# Side-chain swaps in a minibinder for a RelE/ParE family toxin

The target is a type II toxin-antitoxin system RelE/ParE family toxin from Oscillospiraceae.

Target sequence: MYKLKITPAAAGDLAEISAYISMQLHNPQAARRIAKNITHDLRLLQQNPHLGFSVSSKIGRETNLRALLSGNYFLFYCVENETIQISRILDGRQDYLRVLFRTEEEK

Starting binder: PDPYFLFLLLRAALRAAARLYRIRRRRGGRPNSAVLSAYYRAFRRTLRIFLGNDNFEIEPPEGVEEEEEEE

The predicted pose of the binder on its target:
Amino acid sequence: MYKLKITPAAAGDLAEISAYISMQLHNPQAARRIAKNITHDLRLLQQNPHLGFSVSSKIGRETNLRALLSGNYFLFYCVENETIQISRILDGRQDYLRVLFRTEEEK
Amino acid sequence: PDPYFLFLLLRAALRAAARLYRIRRRRGGRPNSAVLSAYYRAFRRTLRIFLGNDNFEIEPPEGVEEEEEEE
């Protein structure tokens, strides 16, 4: 069984998602359901970290980042040394590649 | 585990997340270490129960420091 390592960014992402749905959409039941579903999929990753797909295939570049779709949210993670590091939890309907890589020049 | 207990755990974690979210939305709002720690404790507790194992670690957010004796 792989160890999960949750980054501050990913923990913050889940807090934002949960609070937005609960407070702004006035739907705490859906917020709980989404949090439960994400946690379930994290457990599946502990048992099989290759359930997701490689982000390399999406961007045409080498990267060790993988993604698993949990409802409408992507769980972005890396696998190293029997550890799964959850890097971000992002809405799959946004431009998540931009958020993940920030490859634009900003001069 | 009891379904009602699981509901209470998720609700507590959501309340902590909501508190963090409300503070961050205020202009000049910045959550202190107590607010951050409360969220991380609730999240860790919820994860332990829902994962059914302790094989995980939640990294503390930047700027959250544990108190240590200095005297």
């Amino acid at each position: 069984m792989y160890k999960l390592k949750i980054t501050p960014a990913a923990a913050g992402d889940l807090a934002e998602i949960s609070a937005y749905i609960s407070m702004q959409l006035h739907n705490p039941q859906a917020a709980r359901r989404i949090a439960k579903n994400i946690t379930h999929d994290l457990r599946l990753l502990q048992q099989n970290p290759h359930l997701g797909f490689s982000v390399s295939s999406k961007i045409g570049r080498e990267t060790n980042l993988r993604a698993l779709l949990s409802g409408n949210y992507f769980l972005f993670y890396c696998v190293e040394n029997e550890t799964i590091q959850i890097s971000r939890i992002l809405d799959g309907r946004q431009d998540y590649l931009r958020v993940l890589f920030r490859t634009e020049e900003e001069k | 585990p009891d379904p009602y207990f699981l509901f209470l755990l998720l609700r507590a974690a959501l309340r902590a997340a909501a508190r963090l979210y409300r503070i961050r939305r205020r202009r000049g709002g910045r959550p202190n270490s107590a607010v951050l720690s409360a969220y991380y404790r609730a999240f860790r507790r919820t994860l332990r129960i829902f994962l059914g194992n302790d094989n995980f670690e939640i990294e503390p957010p930047e700027g959250v420091e544990e108190e240590e004796e200095e005297e």

All structures and outcomes here were predicted by computer, and none was measured experimentally.

1. F7Y/N53K/F56M changed binder residues that touched the target's R32 (F7), M1 and Q46 (N53, hydrogen-bonded to Q46) and L4 (F56). Predicted binding was sharply reduced, and the variant could not be placed reliably. Losing the Q46 bond may have mattered, but the swaps could not be separated.

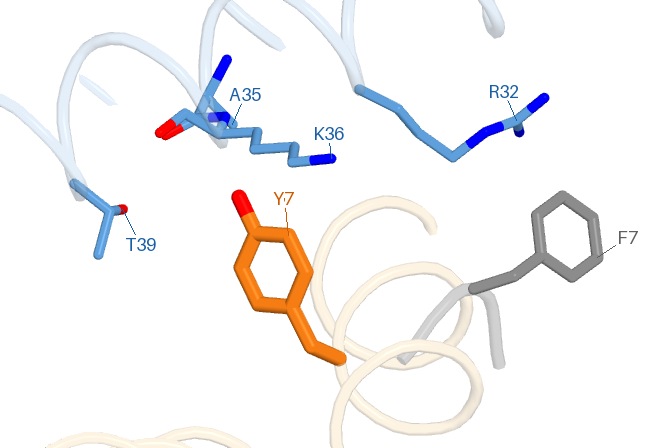
F7Y overlaid on the parent's pose near target R32, A35, K36 and T39, with the old side chain gray, the new one orange and target residues blue. Dashes in these pictures mark polar contacts in a single prediction; a bond that most other predictions lack is treated as absent in the text.

2. L14I/N53Y/E59Q again replaced N53, along with L14, which lay against target S18, A31 and R32, and E59, a strand residue salt-bridged to target K5. The combination was computed to be strongly unfavorable and gave no trustworthy pose. Any of the three could have been responsible.

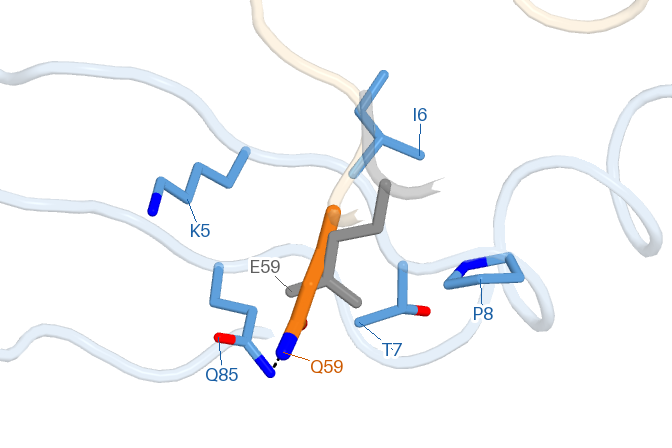
E59Q beside target K5, I6, T7 and P8.

3. L51I/N53Q/P61N altered L51, nestled among target L4, T39, L42 and R43, together with N53 and with P61, which grazed target P8. It was predicted to diminish binding greatly, leaving the pose uncertain. Even conservative swaps can misplace a hydrogen bond or crowd a pocket, and N53 was now common to three such results.

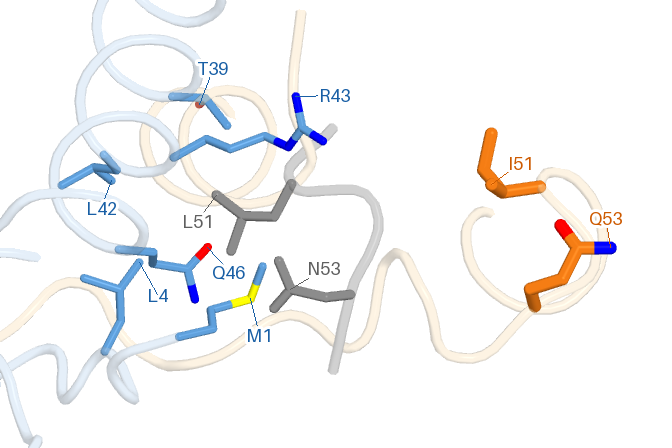
L51I/N53Q overlaid on the parent's pose, with target M1, L4, T39, L42, R43 and Q46.

4. I58V/E59T shortened two strand residues: I58 touched target I6, and E59 contacted target K5, T7 and P8. Predicted binding improved, and this became the parent sequence. V58 still met I6, T59 kept the backbone hydrogen bond to I6 and the P8 contact, and binder Y40 gained a hydrogen bond to the P8 backbone. The K5 salt bridge was evidently dispensable; the strand preference of valine and threonine may have helped.

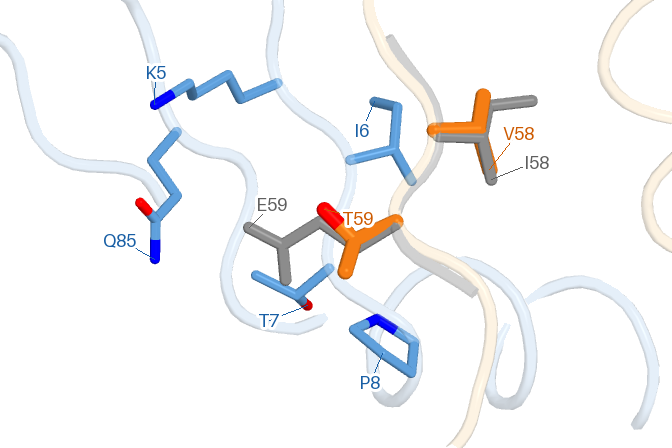
I58V/E59T alongside target K5, I6, T7 and P8.

5. R11A/L14F changed the first helix, where R11 brushed target R32 and L14 met target S18, A31 and R32. Predicted binding was essentially unchanged, so the parent sequence stayed. The pose shifted: binder A11 reached target L14, binder F14 reached target A11, and binder D2 and Y4 replaced F7 and L10 at R32. The helix seemed to have two comparable ways to sit.

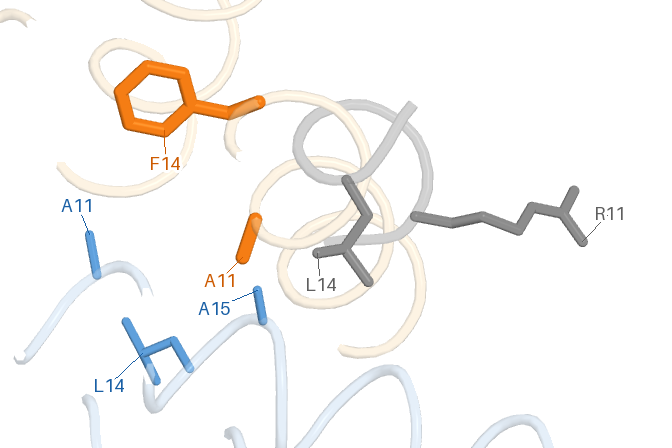
R11A/L14F with the old binder overlaid on the new pose, near target A11, L14 and A15.

6. Y4M/F5D/A18R replaced two first-helix residues without lasting target contacts, plus A18, which touched target M23. Predicted binding hardly moved, and nothing was kept. R18 reached target A19, S22 and M23 and hydrogen-bonded to S22, but binder L14 lost target R32, so gains and losses may have cancelled.

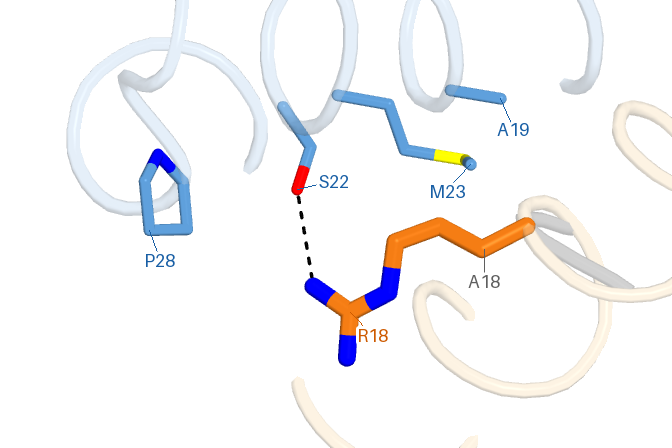
A18R near target A19, S22, M23 and P28.

7. Y4M/L6A involved only first-helix positions with no persistent hold on the target. The pair was predicted to boost binding and was carried forward. Neither new residue made a steady contact, although binder Y40 and E57 settled against target P8 and K3, respectively. The contacts offered no direct explanation.

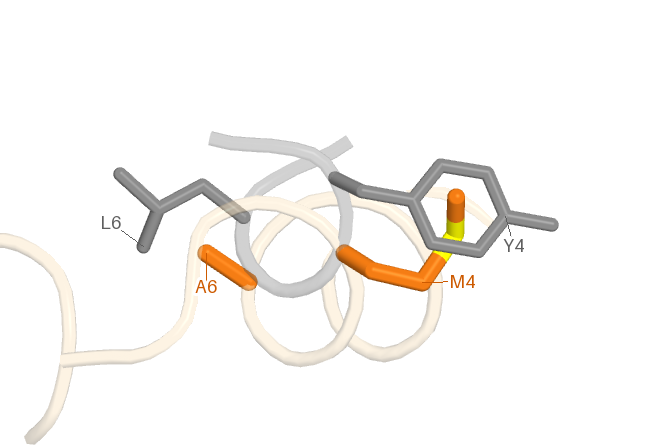
Y4M/L6A, with no target residue near enough to draw.

8. Y39H/Y40A replaced both tyrosines of the second helix. Y39 had hydrogen-bonded to the backbone of target A11 and A15, and Y40 to that of P8, while their rings covered those residues. Predicted binding fell steeply, with no dependable pose. Small target side chains leave this helix exposed, and the shorter replacements probably could neither cover it nor reach its backbone.

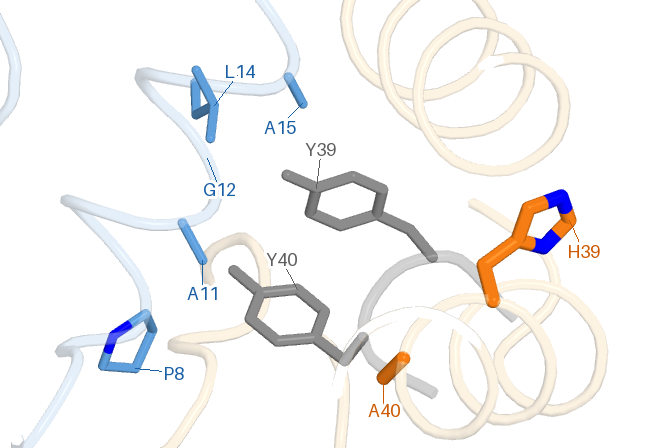
Y39H/Y40A overlaid on the parent's pose, with target P8, A11, G12, L14 and A15.

9. F7Y/N55A changed F7, still against target R32, and N55, whose side chain hydrogen-bonded to the backbone of target M1 and Y2. This variant was computed to be highly unfavorable and could not be positioned with confidence. Alanine cannot supply those side-chain bonds, but F7Y, also present in variant 1, was equally a suspect.

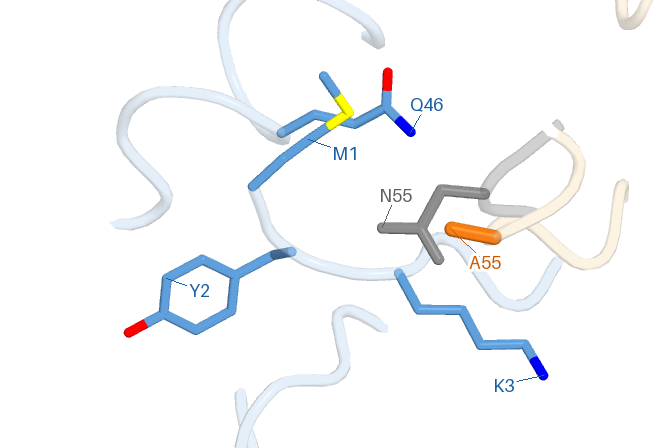
N55A overlaid on the parent's pose, beside target M1, Y2, K3 and Q46.

10. P1S/A18R/N32T combined swaps at two loop positions lacking regular contacts with one at A18, next to target M23. Predicted binding improved, giving a new parent sequence. R18 stretched across target A19, S22 and M23, and binder R25 formed a salt bridge with target E16. Arginine's longer reach may have helped, though it had brought no net gain in variant 6.

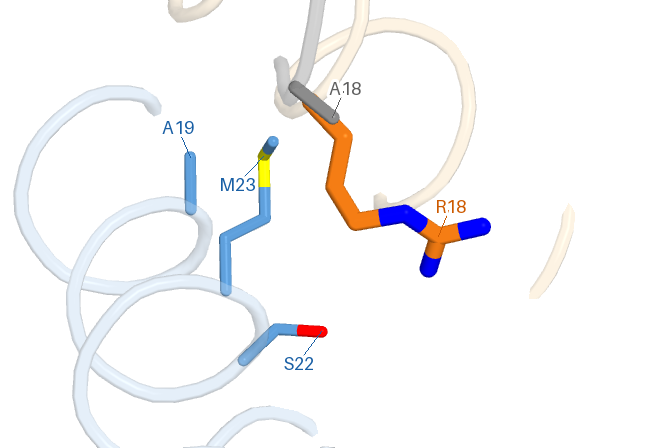
A18R against target A19, S22 and M23.

11. L14S/R18Y replaced L14, then touching target R32, and the newly installed R18. The pair was predicted to diminish binding substantially. S14 had no lasting contact, Y18 kept target A19 and M23 but lost S22, and binder Y21 and R22 both left M23. A small polar residue at 14 probably loosened the helix, although R18Y could have contributed.

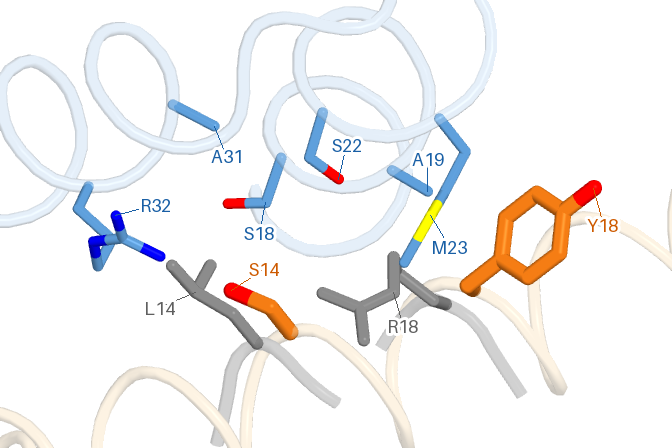
L14S/R18Y near target S18, A19, S22, M23, A31 and R32.

12. F5D/F7L/R11L changed F5, which had no steady partner, F7, against target R32, and R11, whose positive charge sat close to that same arginine. Predicted binding stayed level, and the parent sequence was retained. The pose shifted, bringing L11 onto target L14, A15 and S18, while binder D2 and D5 formed salt bridges with R32. L7 only skimmed target A35 and T39, and losses at binder L10, L14 and A17 may have offset the gains.

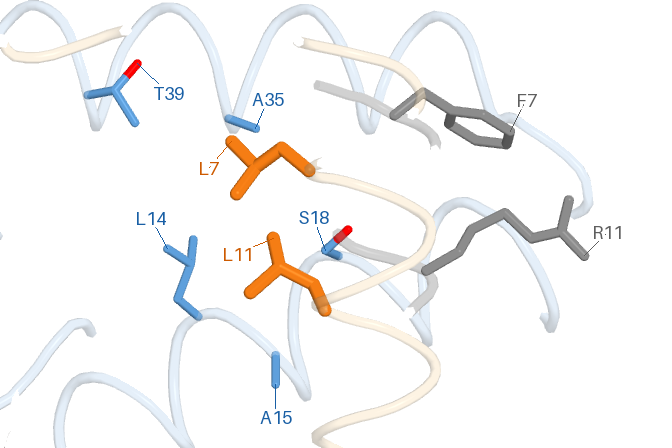
F7L/R11L with the old binder overlaid on the new pose, near target L14, A15, S18, A35 and T39.

13. F43Q/N53S replaced F43, seated against target I6, A11 and L14, and N53, the partner of target Q46. Predicted binding was greatly reduced, and no credible pose emerged. Glutamine is a poor match for that hydrophobic patch, but every N53 variant had fared this way, so the cause remained ambiguous.

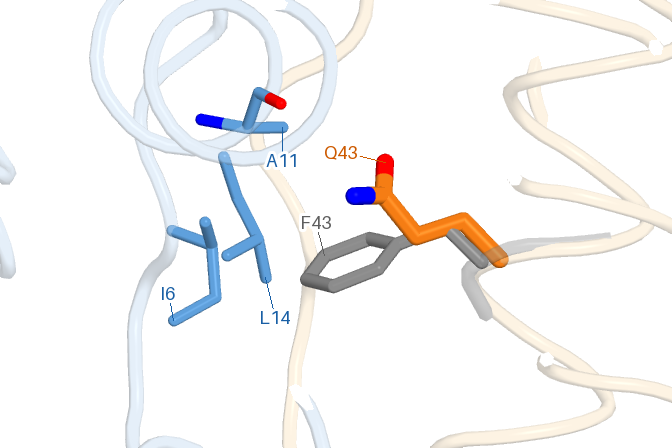
F43Q overlaid on the parent's pose, with target I6, A11 and L14.

14. R11L/F56V/E70S changed R11, near the like charge of target R32, F56, against target L4, and E70, in the free tail. The variant was computed to be favorable and became the parent sequence. The pose shifted: L11 lay on target L14, A15 and S18, binder D2 and M4 took over at R32, with D2 forming a salt bridge, and V56 merely grazed target L4 and Q46. Trading repulsion for hydrophobic contact plausibly helped, but R11L had given no net gain in variant 12, so its companions seemed to matter.

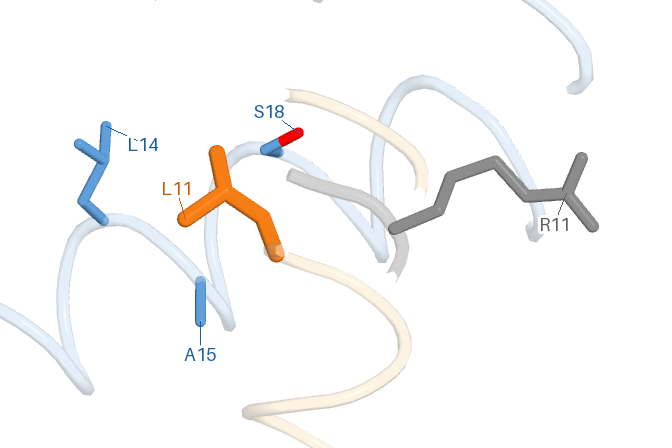
R11L with the old binder overlaid on the new pose, against target L14, A15 and S18.

15. F5D/R15A replaced F5, now touching target R32, and R15, which spanned target A15, E16 and A19 and salt-bridged to E16. Predicted binding was about the same, and neither swap was adopted. D5 formed a salt bridge with R32, while the new alanine still touched target A15 and E16. One ion pair may have compensated for the other.

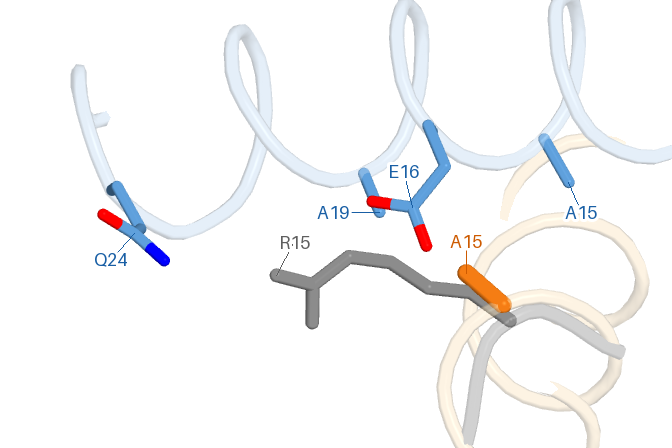
R15A near target A15, E16, A19 and Q24.

16. L9T/F50V changed one residue in each helix, neither then in steady contact with the target. Predicted binding was unchanged, leaving the parent sequence in place. Binder V50 and F7 picked up target T39, while binder D2 and L8 lost close contact with target R32 and A31, apparently an even trade.

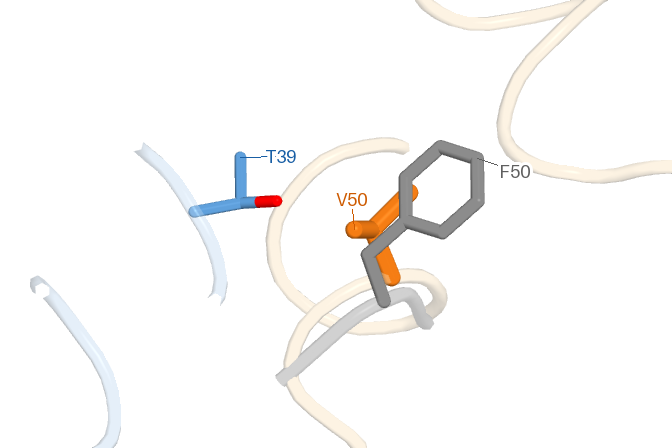
F50V beside target T39.

17. R15A/R22P/P60V replaced R15, the partner of target E16, along with R22 and P60, which lightly touched target K107 and P8, respectively. The set was predicted to diminish binding. The E16 salt bridge disappeared, and neither P22 nor V60 held a contact. Since R15A was tolerated in variant 15, the cost may have come from proline disrupting the helix, from P60V, or from lacking D5's compensation.

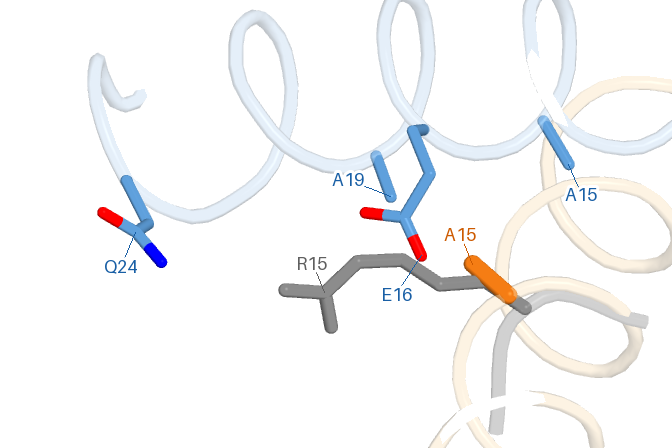
R15A with target A15, E16, A19 and Q24.

18. R15K/G52E/E57M changed R15 again, the non-contacting loop residue G52, and E57, whose backbone paired with target L4 and I6. It was computed to be markedly unfavorable. K15 kept the E16 salt bridge, M57 kept the strand pairing, and the E52 backbone bonded to target R43. However, the pose shifted and binder M4 left target A35 and K36. Losing glycine's flexibility may have strained the loop, though no swap was isolated.

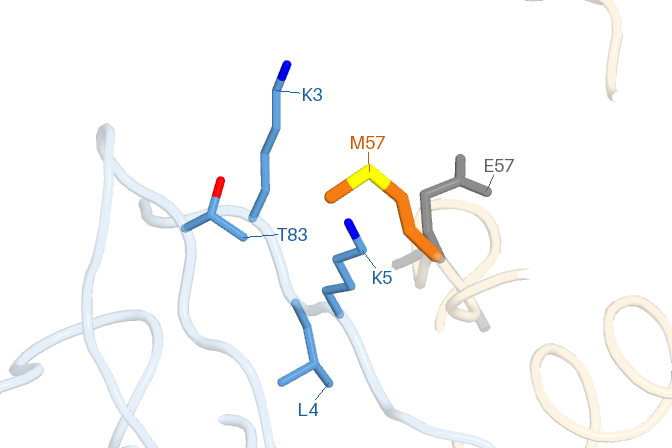
E57M beside target K3, L4, K5 and T83.

19. R30P/E68D altered loop and tail residues with no stable target contacts. Predicted binding showed no real change, and the parent sequence stood. Both positions stayed off the interface, which probably explained the tolerance, although binder F7 and Y40 lost contact with target L14 and A11, respectively.

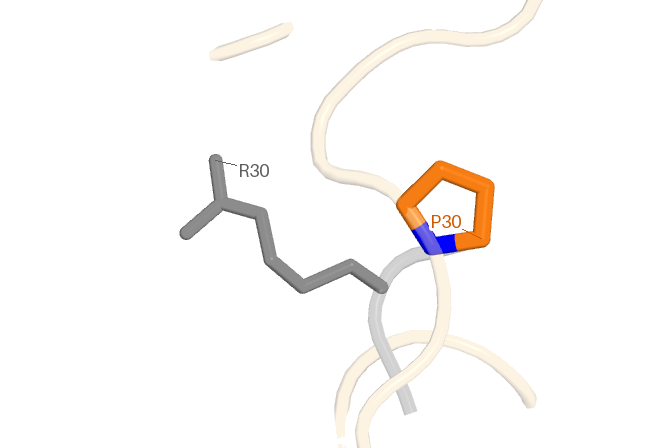
R30P, with no target residue within drawing range.

The best design was variant 14, carrying P1S/Y4M/L6A/R11L/A18R/N32T/F56V/I58V/E59T/E70S. Its predicted binding was far better than the starting binder's, and its interface was modelled with confidence.

Final binder: SDPMFAFLLLLAALRAARRLYRIRRRRGGRPTSAVLSAYYRAFRRTLRIFLGNDNVEVTPPEGVEEEEESE

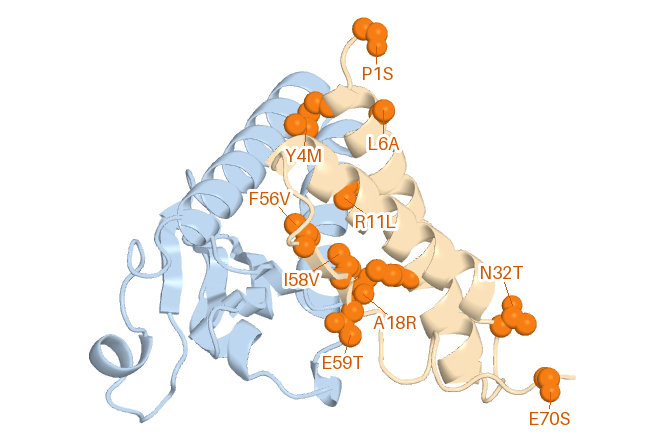
The final complex, with the target pale blue, the binder pale orange and side chains that differ from the start as orange spheres.

The predictions favor a binder that pairs its backbone with target L4 and I6 through positions 55, 57 and 59, with compact, strand-forming V58 and T59 beside target I6 and P8. Just before that strand, they favor N53, bonded to target Q46, and N55. On the second helix, they favor aromatic Y40 and F43 over target P8, I6, A11 and L14, with L47 against target I6 and L51 among target T39, L42 and R43.

On the first helix, the favored pattern is hydrophobic residues at 11 and 14 facing the target's A11-to-S18 stretch, R15 near target E16, and R18 reaching the target's P8 backbone. Target R32 is best met by acidic D2 and nonpolar M4, F5 and L8, rather than another positive charge.

The predictions argue against replacing N53 or N55, shrinking Y39 and Y40 together, tyrosine at 7, polar residues at 14 or 43, and proline within the first helix. Because swaps always came in groups, these cautions rest on combinations rather than on any single change.